# Tuning a minibinder against Heme-binding protein

The target is Heme-binding protein: MTRIPGKPKPDRHGTAPPHHPYPPHRSTPHVLDHPHPRLPLTTDDADSLVSAARRAADEQGVRIAVSVLDAGGHLLAFRRDDRAVLIAGETSTRKAFTALQLDAPTADVVDAVQPGGLFHTLPTALDRPLLFIAGGVPVHRDGRLIGAIGIGGGAPEQDHGLANAAIQEVLGG

The starting minibinder is: SDEVRIFFGLLYNLRDNAEYFANNPDYSENLSPHEQEAYQRARQVRIELLREMLKEVKKLPDDPTTKKFIAIIEEVLRILEQ

All structures and binding effects described here are computed predictions, not measurements.

## 1. R41H

Binder R41, on helix 3, hydrogen bonds to target H74. What happens when a shorter histidine takes its place?

Predicted affinity is about the same, so the starting design remains the current lead. The binder shifts and H41 finds no steady partner, which suggests that the hydrogen bond is dispensable.

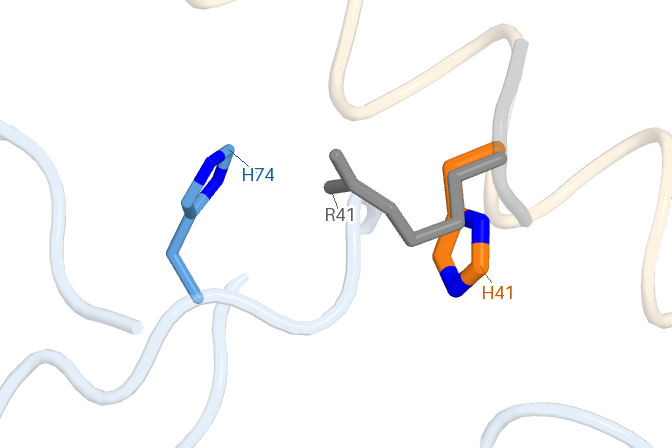
R41H beside target H74, with the old side chain in gray, the new one in orange and target residues in blue. The close-ups each come from a single predicted structure, whose polar contacts are dashed; a bond that most other predictions lack is treated as absent in the text.

## 2. P25Y

On helix 2, binder P25 only grazes target R3. How does a large aromatic tyrosine fare there?

The variant has lower predicted affinity and is set aside. Y25 makes no lasting target contact, and binder E3 loses target A112 as the binder moves. The cost may therefore arise far from the substitution.

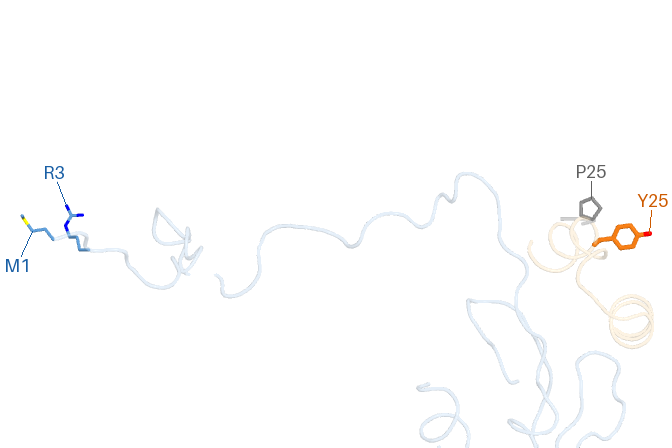
P25Y with target M1 and R3.

## 3. L60Q

Binder L60 sits in a loop against target L118. Does a polar glutamine make a difference?

Predicted affinity hardly moves, and leucine stays. Q60 also rests on target L118, so this contact apparently does not require a fully hydrophobic side chain.

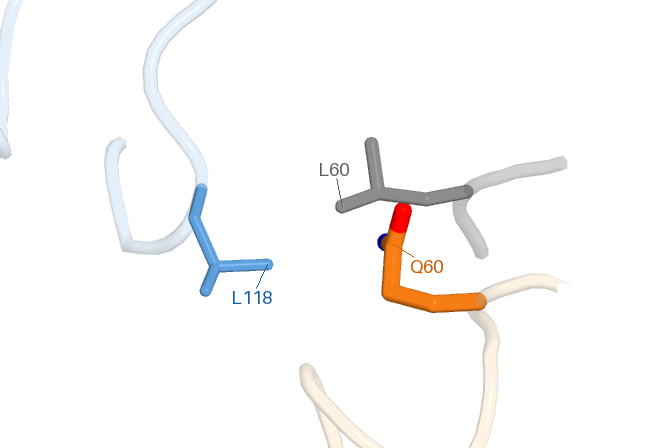
L60Q next to target L118.

## 4. N30A

Binder N30, on helix 2, has no steady target partner. What does trimming it to alanine do?

The current lead stands, with predicted affinity essentially unchanged. A30 meets target H36 in a shifted pose, but that small contact seems to add little.

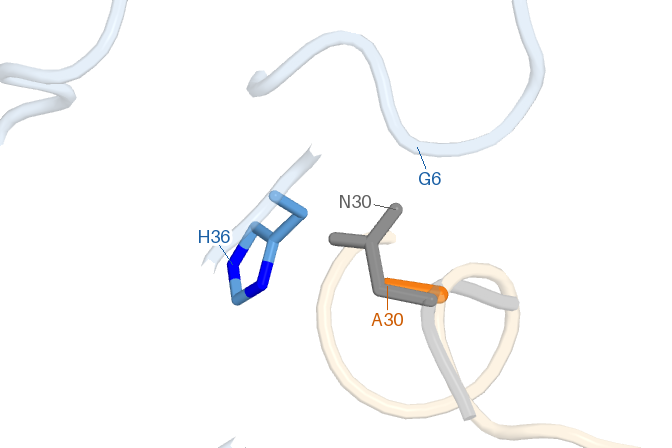
N30A with target G6 and H36, the old binder overlaid on the new pose.

## 5. L14I/N30H/L49M

Binder L14, on helix 1, touches target L102; binder N30 has no stable contact; and binder L49, on helix 3, lies against target Q101 and L122. What follows when all three change?

Predicted affinity is higher, and this variant becomes the current lead. I14 keeps target L102, H30 remains unengaged, and M49 contacts target Q101, L102 and L130. Binder V45 also trades target Q101 for P129. Flexible methionine may fit the target's leucines better, though no single substitution can be credited.

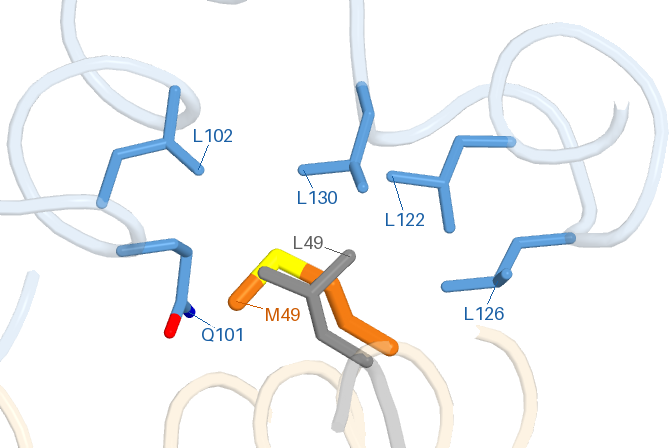
L49M among target Q101, L102, L122, L126 and L130.

## 6. R46P

Binder R46, on helix 3, hydrogen bonds to the backbone of target L100 and Q101, with further bonding and packing to Q101. How does proline compare?

Predicted affinity is far lower, and arginine stays. The variant cannot be placed reliably on the target. Proline cannot donate those hydrogen bonds and tends to break helices, so either effect could be responsible.

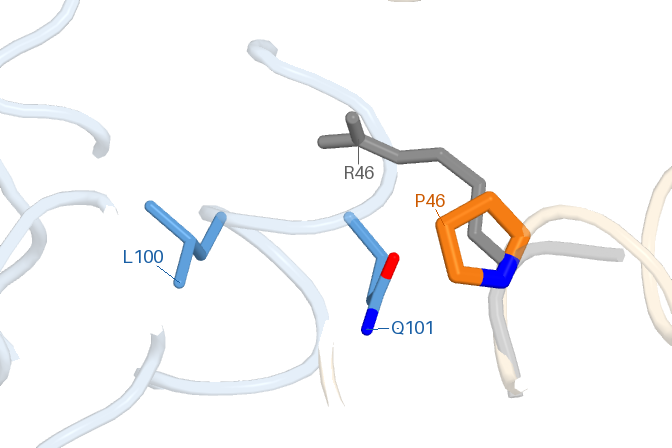
R46P overlaid on the earlier pose, near target L100 and Q101.

## 7. I6V/E35D/E48L

Binder I6, on helix 1, brushes target D108. On helix 3, binder E35 packs against target H74 and shares a backbone hydrogen bond with it, while binder E48 touches target L126. What comes of shortening the first two and making the third hydrophobic?

The combination lowers predicted affinity and is dropped. V6 still brushes target D108, D35 loses target H74, and L48 only skims target L126. Other contacts rearrange as the binder shifts. Aspartate's shorter reach may contribute, but the effects cannot be separated.

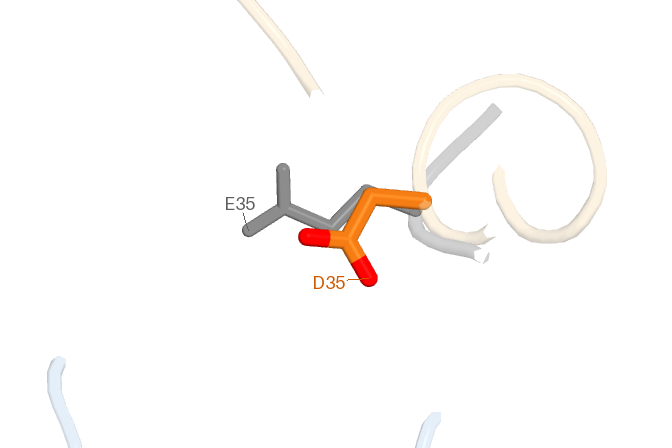
E35D with the old binder overlaid on the new pose and no target residue close enough to draw.

## 8. M53T

Binder M53, on helix 3, lies against target F119 and L122. What does a small, polar threonine do here?

It gives much lower predicted affinity, so methionine is retained. T53 reaches only target F119. Binder E56 and V57 lose that same ring, and binder F7 loses target V109. A long hydrophobic side chain probably helps seat this whole region.

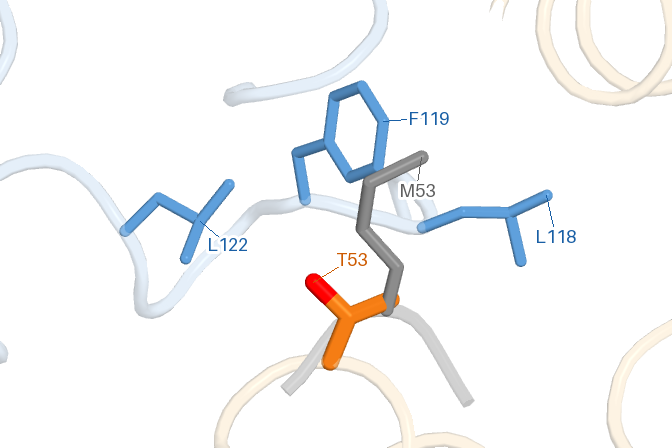
M53T facing target L118, F119 and L122.

## 9. A42W

Binder A42, on helix 3, touches target F97 and has a backbone hydrogen bond with target Q101. How does the interface respond to tryptophan?

Predicted affinity is sharply lower, and alanine stays. W42 keeps the hydrogen bond but meets target G72 instead of F97, while binder R46 stops packing against target Q101. The bulky ring likely displaces a closely fitted helix.

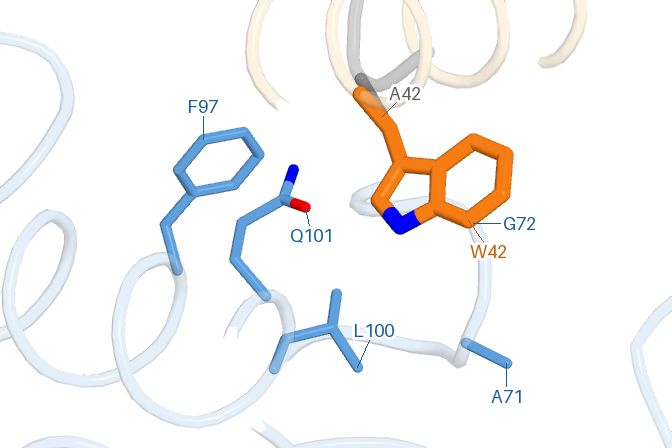
A42W with target A71, G72, F97, L100 and Q101, the old binder overlaid on the new pose.

## 10. I14W

Binder I14, on helix 1, rests against target L102. What does tryptophan do at this position?

With higher predicted affinity, this variant becomes the current lead. W14 packs against target L102 and also hydrogen bonds to its backbone. The indole ring offers both a broad face and an NH donor, which plausibly explains the gain. Contacts also change elsewhere: binder R41, for example, now bonds to the backbone of target G72.

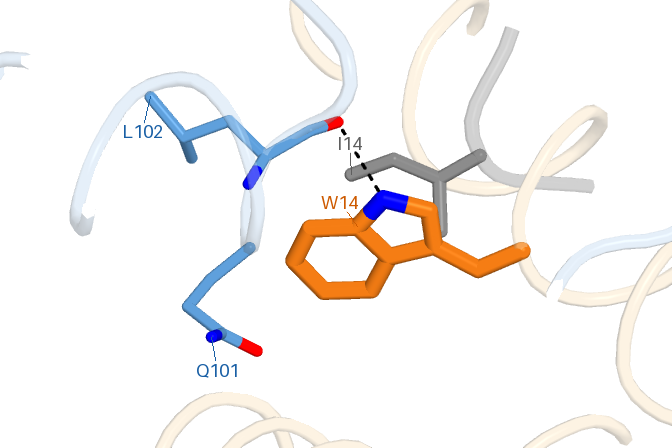
I14W beside target Q101 and L102.

## 11. R46F

In the current lead, binder R46 hydrogen bonds to the backbone of target Q101. What if phenylalanine replaces it?

Predicted affinity is far lower, so the substitution is discarded. No dependable bound arrangement emerges. Phenylalanine suits a helix much better than proline, yet neither side chain donates hydrogen bonds, pointing to the loss of arginine's polar contact as a likely shared cause.

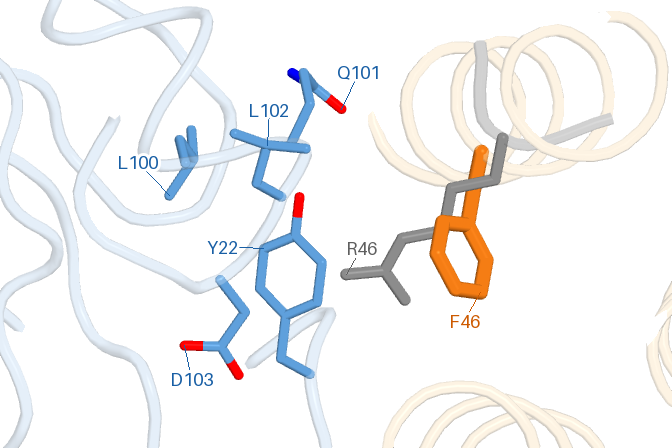
R46F overlaid on the earlier pose, with target Y22, L100, Q101, L102 and D103.

## 12. R41L

Binder R41 reaches from helix 3 to the backbone of target G72. What is the effect of exchanging it for nonpolar leucine?

Predicted affinity comes out higher, making this the current lead. L41 settles against target F97 and Q101, although binder H34 loses target H74. Since histidine found no steady partner earlier, the benefit probably comes from hydrophobic packing rather than simply removing a charge.

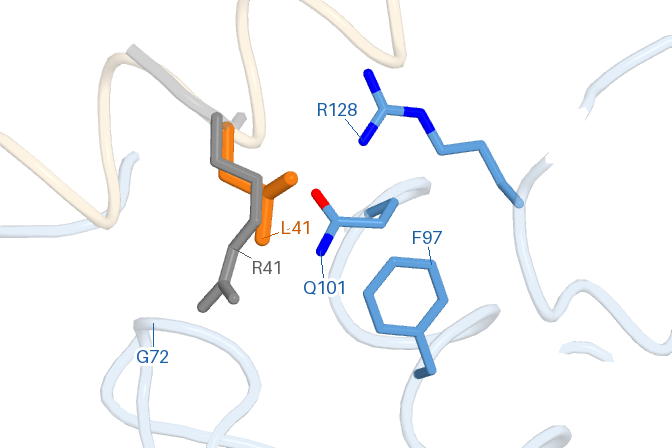
R41L with target G72, F97, Q101 and R128, the old binder overlaid on the new pose.

## 13. Y20F

Binder Y20, on helix 1, has no persistent target contact in the current lead. Does removing its hydroxyl matter?

Predicted affinity stays about level, and tyrosine is kept. F20 picks up target P29 while binder F69 loses target F119, changes that may be minor or may cancel.

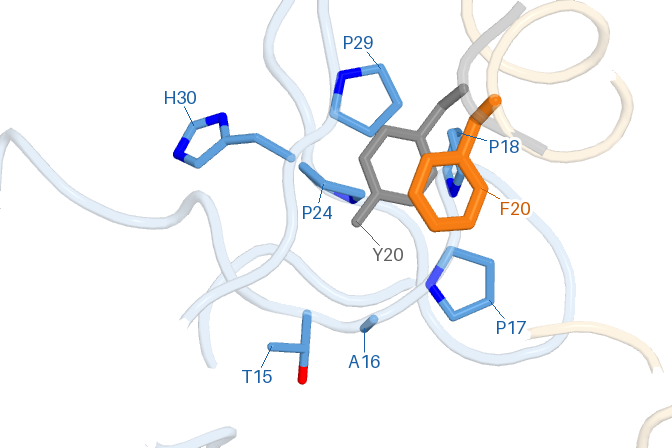
Y20F with nearby target residues including P18, P24 and P29.

## 14. Q44G

Binder Q44, on helix 3, makes glancing contact with target R128. What happens without its side chain?

There is little change in predicted affinity, so the current lead holds. G44 still grazes target R128, suggesting that the side chain contributes little. Elsewhere, binder N13 gains a hydrogen bond to target D103, and binder E37 loses one to target H74.

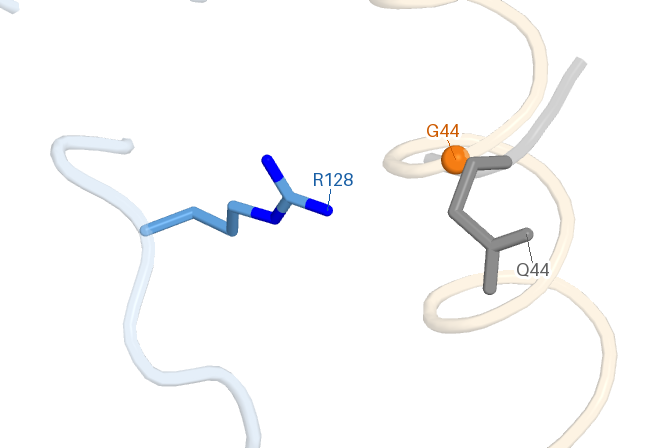
Q44G near target R128.

## 15. F7M

Binder F7, on helix 1, nestles among target V109, A112 and F119. How does methionine compare with the ring?

The two have similar predicted affinity, and phenylalanine stays. M7 touches the same target residues, so hydrophobic bulk seems to matter more than aromaticity.

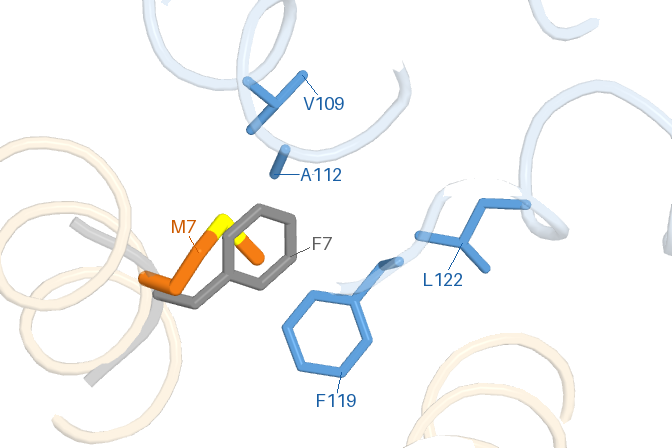
F7M among target V109, A112, F119 and L122.

## 16. F7H/E48L/M49I

Binder F7 contacts target V109, A112 and F119. Binder E48 touches target L126 and forms a salt bridge with target R128, while binder M49 spans target L102, L122 and L130. What results from replacing them together?

Predicted affinity is much lower, and none of the substitutions is kept. H7 retains only target F119, I49 retains only target L122, and L48 lies against target R128 without a charge to pair with it. Thinner hydrophobic packing and the missing salt bridge are both plausible causes. E48L appears in two unfavorable variants but is never tested alone.

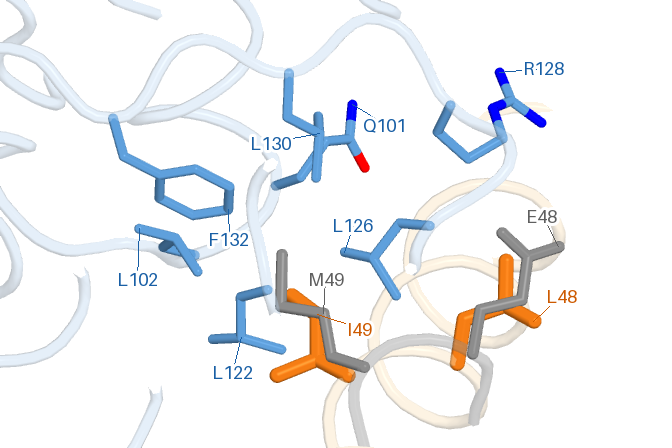
E48L/M49I with target residues including L102, L122, L126, R128 and L130.

## 17. V45I

Binder V45, on helix 3, sits against target Q101 and R128. What does one more carbon do?

It leaves predicted affinity about where it was, so valine remains. I45 adds target F97, but binder E37 loses its hydrogen bond to target H74 and binder A38 loses target A71, perhaps offsetting the gain.

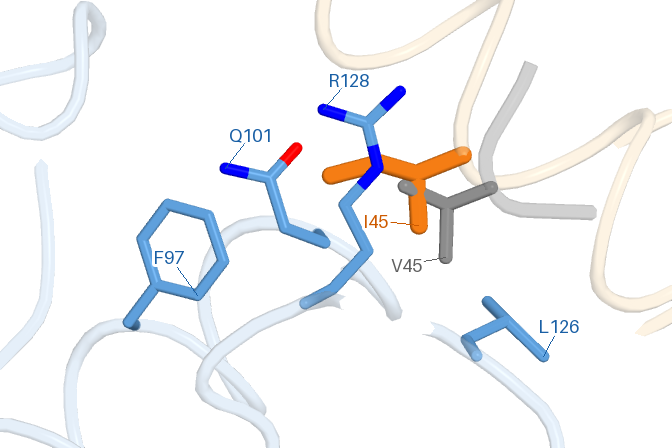
V45I with target F97, Q101, L126 and R128.

## What the predictions favor

The best design is variant 12, which carries L14W/N30H/R41L/L49M. Its predicted affinity is far higher than the starting design's, and its interface is modelled with confidence.

Its sequence is: SDEVRIFFGLLYNWRDNAEYFANNPDYSEHLSPHEQEAYQLARQVRIEMLREMLKEVKKLPDDPTTKKFIAIIEEVLRILEQ

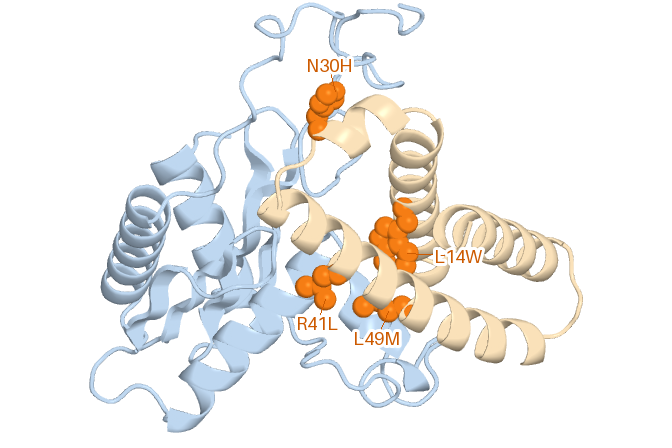
The final complex, with the target in pale blue, the binder in pale orange and the side chains that differ from the start as orange spheres.

The predictions favor a hydrophobic face on binder helices 1 and 3. Long, flexible methionines suit binder position 49, against target L102, L122 and L130, and position 53, against target F119 and L122, though the evidence for M49 comes only from combined substitutions. Binder position 7 accepts phenylalanine or methionine, and position 41 favors leucine beside target F97.

Hydrogen bonds to the target backbone appear to anchor this face, with binder R46 reaching target Q101 and binder W14 reaching target L102. Binder E48 adds a salt bridge to target R128, of uncertain value on its own. Binder positions 20, 30, 44, 45 and 60 tolerate the single substitutions tried.

The predictions argue against replacing binder R46 with proline or phenylalanine, crowding position 42 with a large ring, putting a short polar residue at 53, or exchanging P25 for tyrosine. They favor added bulk only where it can reach the target's hydrophobic side chains without displacing these anchors.